Interviewer: Two chains are involved. The target is a DUF4242 domain-containing protein from Pseudomonadota, possibly one domain of a longer protein.
Target sequence: MKRFVIERNLPGVQNLAPGELREAAAKSNASIAKLGGKVTWEHSYVVQDKTFCIYIADSAESVMKHAQDSGFPANKVTEVRTVIEPMTAV
The binder is a minibinder of 83 residues.
Starting binder sequence: SPEAEREAILRELREAEGEPSELVREMAELIRRAVRVASPGEIEELIEAFRRFLHERYPDLDASSIDGAAQLLRIRARVLRAQ
Where on the target does the binder sit?

Designer: On a surface with three kinds of chemistry. The target's Leu10, Pro11, Leu16 and Phe72 offer greasy contacts. Its helix residues Glu20 and Glu23 carry negative charge, with the positive Lys27 nearby. Asn9, Asn15 and Asn75 offer polar groups. The binder meets this surface mainly with its helix 4, plus Asp62 in the loop before it. Which way each change moves binding is a computer prediction, as are the structures, and no measurement has confirmed either.

Interviewer: The first mutation is A28R, in the binder's helix 2. What does the old residue do?

Designer: Ala28 makes no steady contact with the target. With arginine there, the design is far more likely to bind, by the model, and it becomes the current lead. Arg28 now forms a salt bridge with the target's Glu20, and its side chain hydrogen-bonds to the backbone of Asn15 and packs against that residue. The likely reason is charge: a long, positive side chain suits a site with an exposed acid.

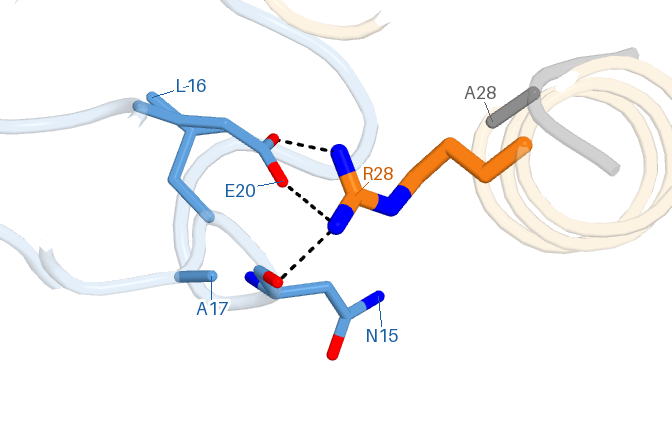
A28R in close-up, with the old side chain gray, the new one orange and the target's Asn15, Leu16, Ala17 and Glu20 blue. Dashes in these pictures mark polar contacts in a single prediction; some don't hold up in repeat predictions, and the text doesn't count them.

Interviewer: Next comes R28G + S65Q, which changes that same arginine and a serine at the start of helix 4.

Designer: Arg28 holds Glu20 and Asn15 as just described. Ser65 hydrogen-bonds to the backbone of the target's Asn9 and to Asn75, and packs on Asn9. The double mutant ranks far lower than the current lead, which stays in place. Gly28 reaches nothing on the target, and Gln65 still packs on Asn9 but makes neither hydrogen bond. Lost polar contacts probably contribute, though the pair doesn't show which mutation costs more.

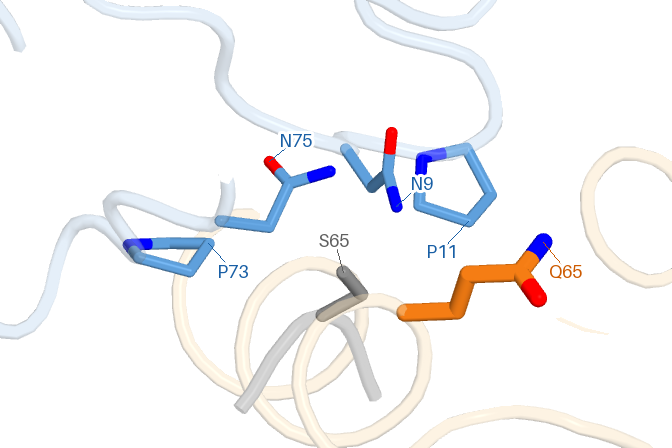
S65Q in close-up, with the target's Asn9, Pro11, Pro73 and Asn75.

Interviewer: What about S64T, one residue earlier in helix 4?

Designer: In the current lead, Ser64 packs on the target's Pro73. Threonine is only slightly larger and keeps the hydroxyl, yet this design scores far below the lead and is not carried forward. Thr64 gives up Pro73 and hydrogen-bonds to Asn75 instead. A gained hydrogen bond would not suggest so large a drop, so the contacts leave this result unexplained.

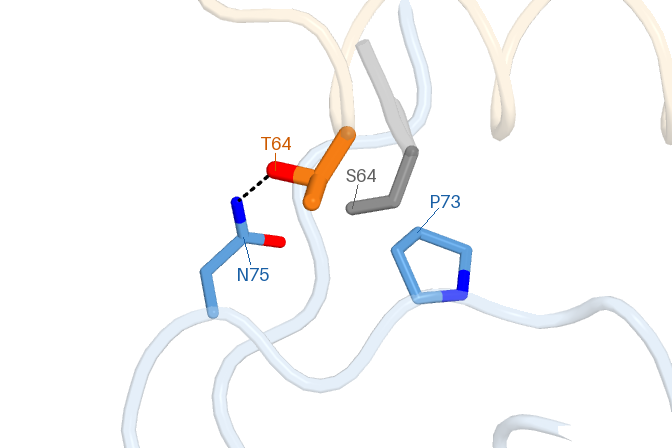
S64T in close-up, with the target's Pro73 and Asn75.

Interviewer: Then V79A, near the end of helix 4.

Designer: Val79 lies against the target's Gly19, Glu20 and Glu23. By the score, the alanine version is far inferior, and the lead keeps its valine. Ala79 touches only Glu20, and Ser65 also loses its contacts with Asn9. The smaller side chain probably covers too little of the target's helix here.

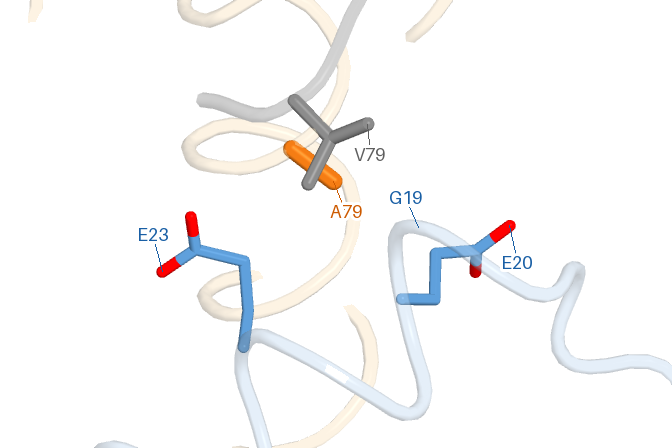
V79A in close-up, with the target's Gly19, Glu20 and Glu23.

Interviewer: Q71L + R76K changes two more helix 4 residues. What are they doing beforehand?

Designer: Gln71 packs on the target's Lys27, while Arg76 packs on Glu20 and forms a salt bridge with it. The model rates the double mutant far less likely to bind, so the lead is unchanged. It also settles on no reliable placement for this variant, which means there are no new contacts to interpret. Lysine keeps arginine's positive charge, so charge alone doesn't explain the fall, and neither mutation can be blamed separately.

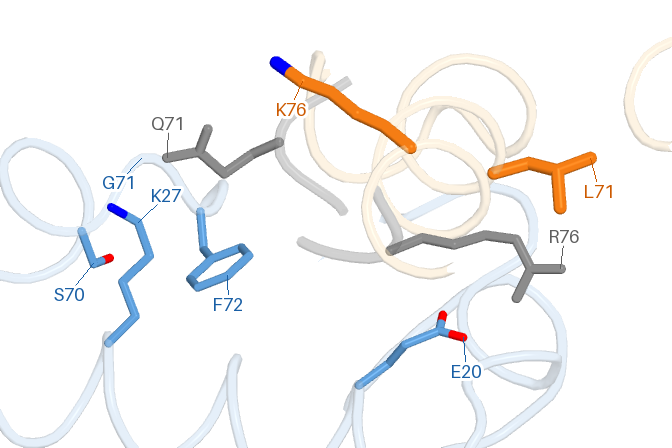
Q71L and R76K laid onto the earlier design's pose, with the target's Glu20, Lys27, Ser70, Gly71 and Phe72.

Interviewer: S21A removes a single hydroxyl from helix 2. Does the serine touch anything?

Designer: Only lightly: Ser21 sits at the edge of the target's Pro11, Gly12 and Asp49. Even so, the alanine design ranks far below the current lead and is dropped. Ala21 packs on Pro11, while Arg78 and Val79, at the far end of the interface, lose their contacts with Glu23. Losing a polar group near Asp49 may matter, but the contacts don't account for a change this large.

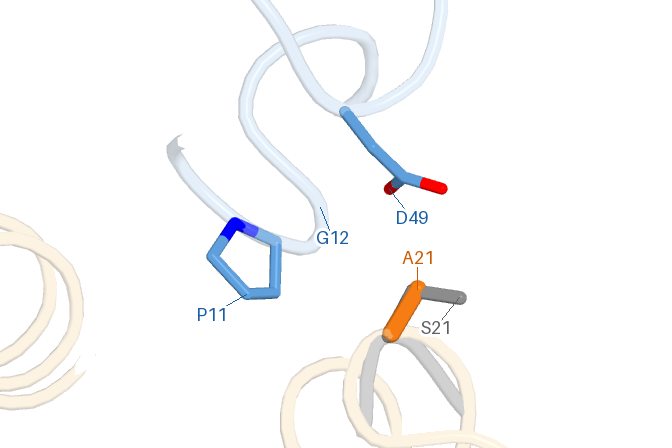
S21A in close-up, with the target's Pro11, Gly12 and Asp49.

Interviewer: D62Y puts a large aromatic residue in the loop before helix 4.

Designer: Asp62 hydrogen-bonds to the target's Asn75. With tyrosine, the prediction is essentially level with the lead, so the aspartate stays. Tyr62 packs against Asn75 without that hydrogen bond. Perhaps the contact from the larger ring makes up for the lost polar one.

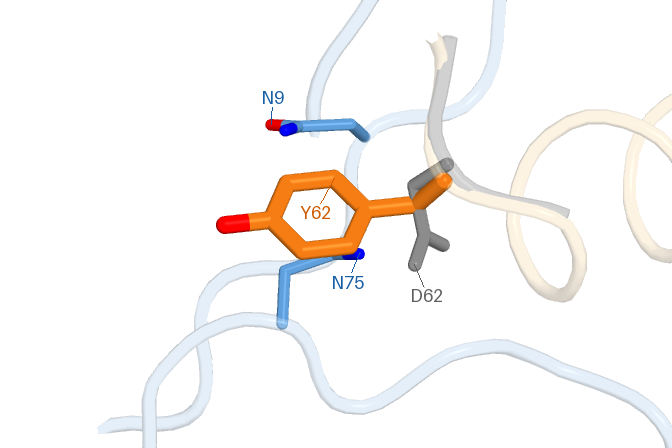
D62Y in close-up, with the target's Asn9 and Asn75.

Interviewer: P20A + Y58V + A63S is a triple. Which of these residues face the target?

Designer: Only Pro20, which packs on the target's Pro11. Tyr58 and Ala63 make no steady contact with it. By the score, the triple is neither superior nor inferior to any meaningful degree, and the lead is kept. Ala20 still packs on Pro11, and the other two positions remain out of contact. Elsewhere, Ser21 gains a hydrogen bond to Asp49 and Ser64 one to Asn75, while Ser65 loses Asn9 and Arg28 stops packing on Asn15. Those gains and losses may offset each other.

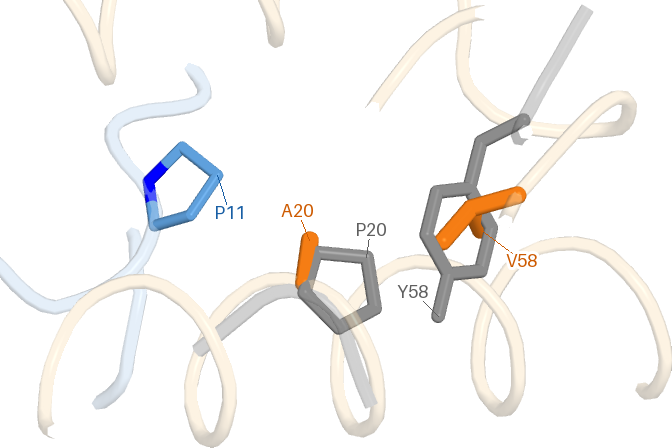
P20A and Y58V in close-up, with the target's Pro11.

Interviewer: V79D returns to the valine near the end of helix 4.

Designer: Val79 still packs on Gly19, Glu20 and Glu23. The aspartate design is far less likely to bind, by the model, and the lead stands. No dependable pose comes with it, so its contacts are unknown. A plausible reason is charge: a negative side chain would face two target glutamates and give up valine's greasy surface.

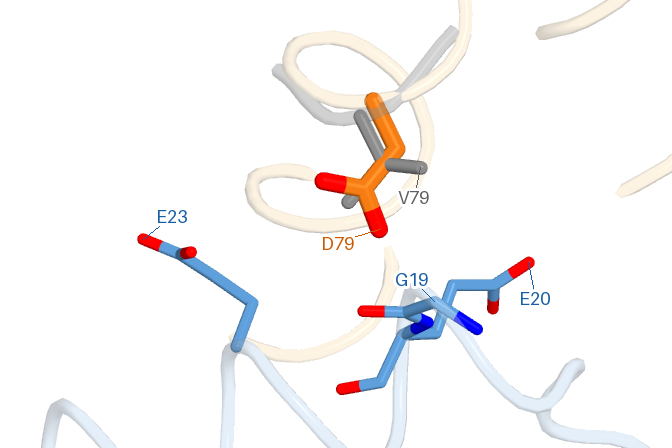
V79D laid onto the earlier design's pose, with the target's Gly19, Glu20 and Glu23.

Interviewer: Now R36E + A69T + Q71I, one mutation in helix 2 and two in helix 4.

Designer: Arg36 has no steady contact with the target, Ala69 only grazes Leu10 and Pro11, and Gln71 packs on Lys27. Together the three mutations score far below the current lead, which is retained. The model is unsure how this variant docks, so the new side chains can't be assigned contacts. The result belongs to the combination and says little about any one of the three.

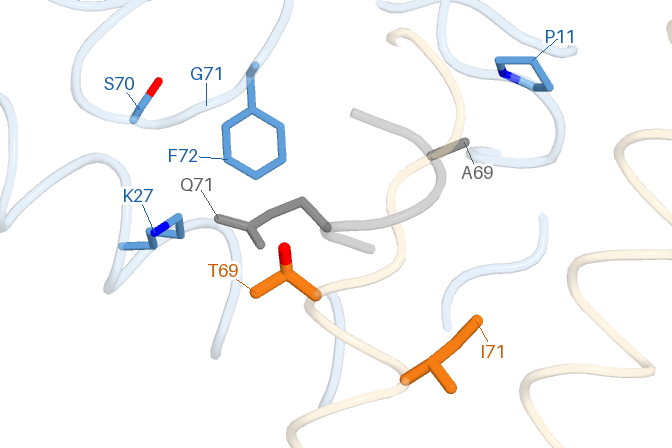
A69T and Q71I laid onto the earlier design's pose, with the target's Pro11, Lys27, Ser70, Gly71 and Phe72.

Interviewer: D62H + S64N changes two positions already visited.

Designer: Asp62 hydrogen-bonds to Asn75, and Ser64 packs on Pro73. The pair is far inferior by the score and goes no further. His62 makes no steady contact with the target, whereas Asn64 still packs on Pro73. The lost contact with Asn75 may be part of the cause, but S64N is not tested separately.

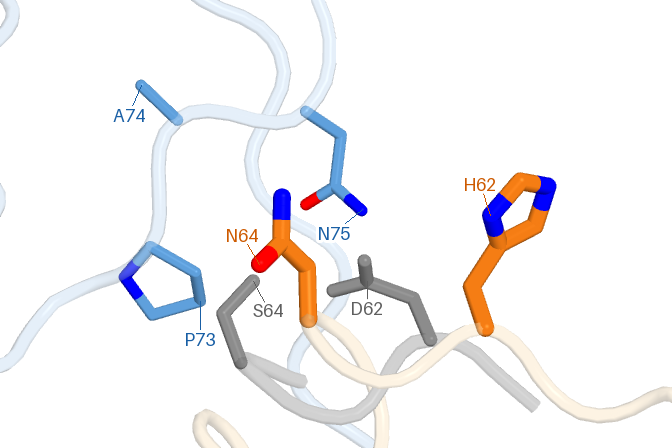
S64N and D62H in close-up, with the target's Pro73, Ala74 and Asn75.

Interviewer: I75H swaps a greasy residue in helix 4 for a polar aromatic one.

Designer: Ile75 packs on the target's Glu20, Glu23 and Ala24. Histidine there ranks far lower, and the isoleucine remains in the lead. With no trustworthy pose, the histidine's contacts can't be described. The likely problem is polarity, since histidine is less suited than isoleucine to a packed, greasy contact.

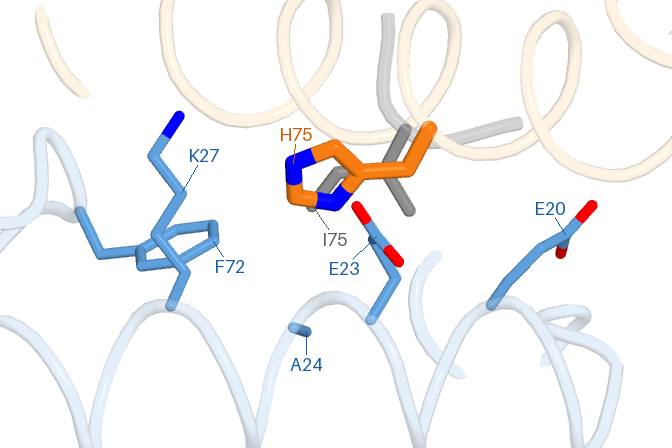
I75H in close-up, with the target's Glu20, Glu23, Ala24, Lys27 and Phe72.

Interviewer: S64T + A69T + Q71I brings back three mutations seen before, now in one design.

Designer: The starting contacts are the same: Ser64 on Pro73, Ala69 just grazing Leu10 and Pro11, and Gln71 on Lys27. This design is more likely to bind than the lead, by the model, and all three mutations are carried forward. Thr64 keeps its packing on Pro73, Thr69 still only grazes its neighbours, and Ile71 packs on Lys27, Gly71 and Phe72. Arg78 loses its salt bridge with Glu23. The wider greasy contact at 71 may help, but the credit belongs to the set.

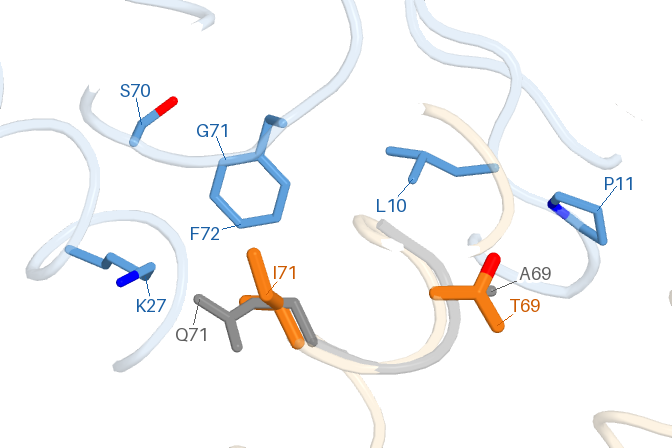
Q71I and A69T in close-up, with the target's Leu10, Pro11, Lys27, Ser70, Gly71 and Phe72.

Interviewer: On that new lead, P20A + D62A trims two side chains.

Designer: Pro20 packs on Pro11, and Asp62 hydrogen-bonds to Asn75. The trimmed design scores far below the lead and is set aside. Its pose is too uncertain to read. Alanine can't make a side-chain hydrogen bond to Asn75, which may contribute, though the two mutations aren't separated.

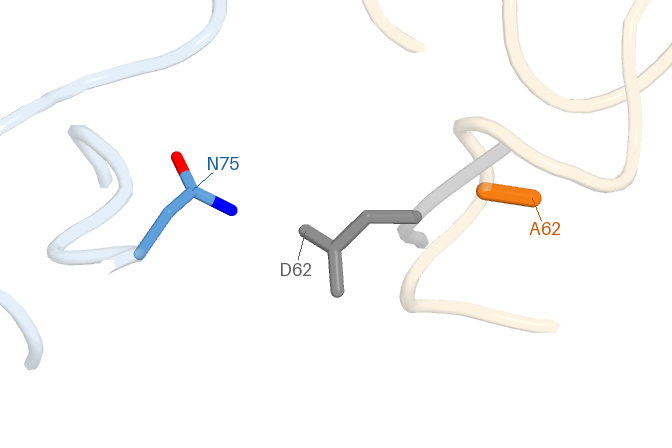
D62A laid onto the earlier design's pose, with the target's Asn75.

Interviewer: And S21A + R28A + R76K?

Designer: Ser21 packs on Pro11. Arg28 bridges to Glu20 and holds Asn15, and Arg76 also pairs with Glu20. The triple is inferior by the score, plainly but not drastically, so the lead is unchanged. Ala21 still packs on Pro11, and Lys76 keeps both the packing and the salt bridge. Ala28 touches nothing, so the lost charge pairing there is a likely contributor, without being isolated.

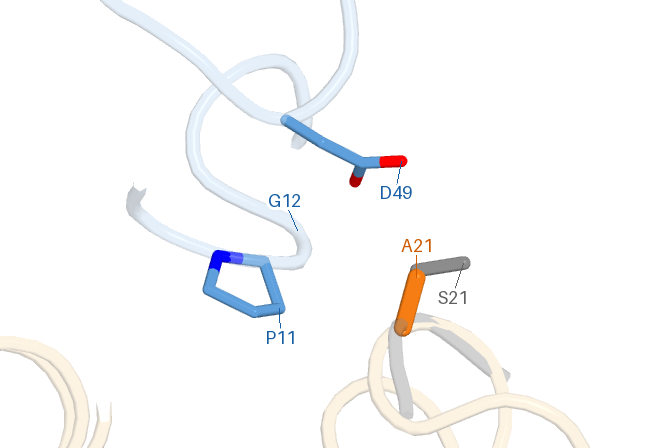
S21A in close-up, with the target's Pro11, Gly12 and Asp49.

Interviewer: E19T + A38M changes two loop residues. Are they at the interface?

Designer: No, neither Glu19 nor Ala38 has a steady contact with the target. The double mutant nevertheless ranks higher than the current lead and replaces it. Thr19 and Met38 don't touch the target either, but nearby Ser21 gains hydrogen bonds to Gln14 and Asp49. Any benefit is presumably indirect, and the contacts don't show how it arises.

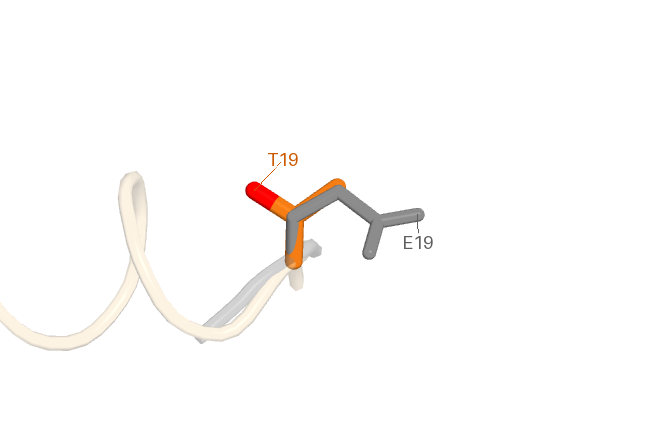
E19T in close-up, where no target residue is close enough to be drawn.

Interviewer: So which design is the overall best?

Designer: This last one, carrying A28R, S64T, A69T, Q71I, E19T and A38M. By the model, it is far more likely to bind than the starting design.
Final binder sequence: SPEAEREAILRELREAEGTPSELVREMRELIRRAVRVMSPGEIEELIEAFRRFLHERYPDLDATSIDGTAILLRIRARVLRAQ

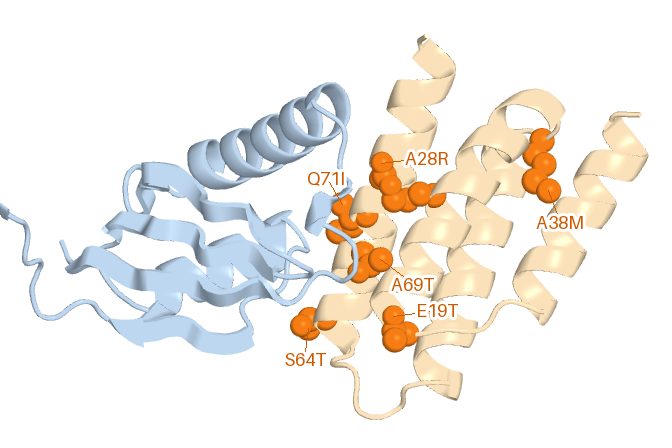
The whole final complex, with the target pale blue, the binder pale orange and the side chains that differ from the start shown as orange spheres.

Interviewer: What does this target want from a binder?

Designer: The predictions favor positive side chains facing Glu20. Arginine at 28 has the clearest support, and at 76 either arginine or lysine can make the salt bridge. They favor greasy bulk at 75 and 79: histidine at 75, and alanine or aspartate at 79, all fare far worse. Isoleucine at 71 can cover Lys27, Gly71 and Phe72, but it appears in both a better and a far worse combination, so its value depends on its partners.

Near Asn9 and Asn75, small polar residues look useful. Serine at 65 reaches both, although glutamine there is tested only alongside the loss of Arg28. At 62, aspartate and tyrosine are predicted to do equally well, while histidine and alanine appear only in poorer combinations. Threonine at 64 does badly alone and well in company, so it is best judged in context. Serine at 21 seems worth keeping, and a residue that contacts Pro11 suits position 20.

The things to avoid are negative charge beside Glu20 and Glu23, and trimming the side chains that cover that helix. It is also unwise to dismiss positions outside the interface, since E19T + A38M is predicted to help without touching the target.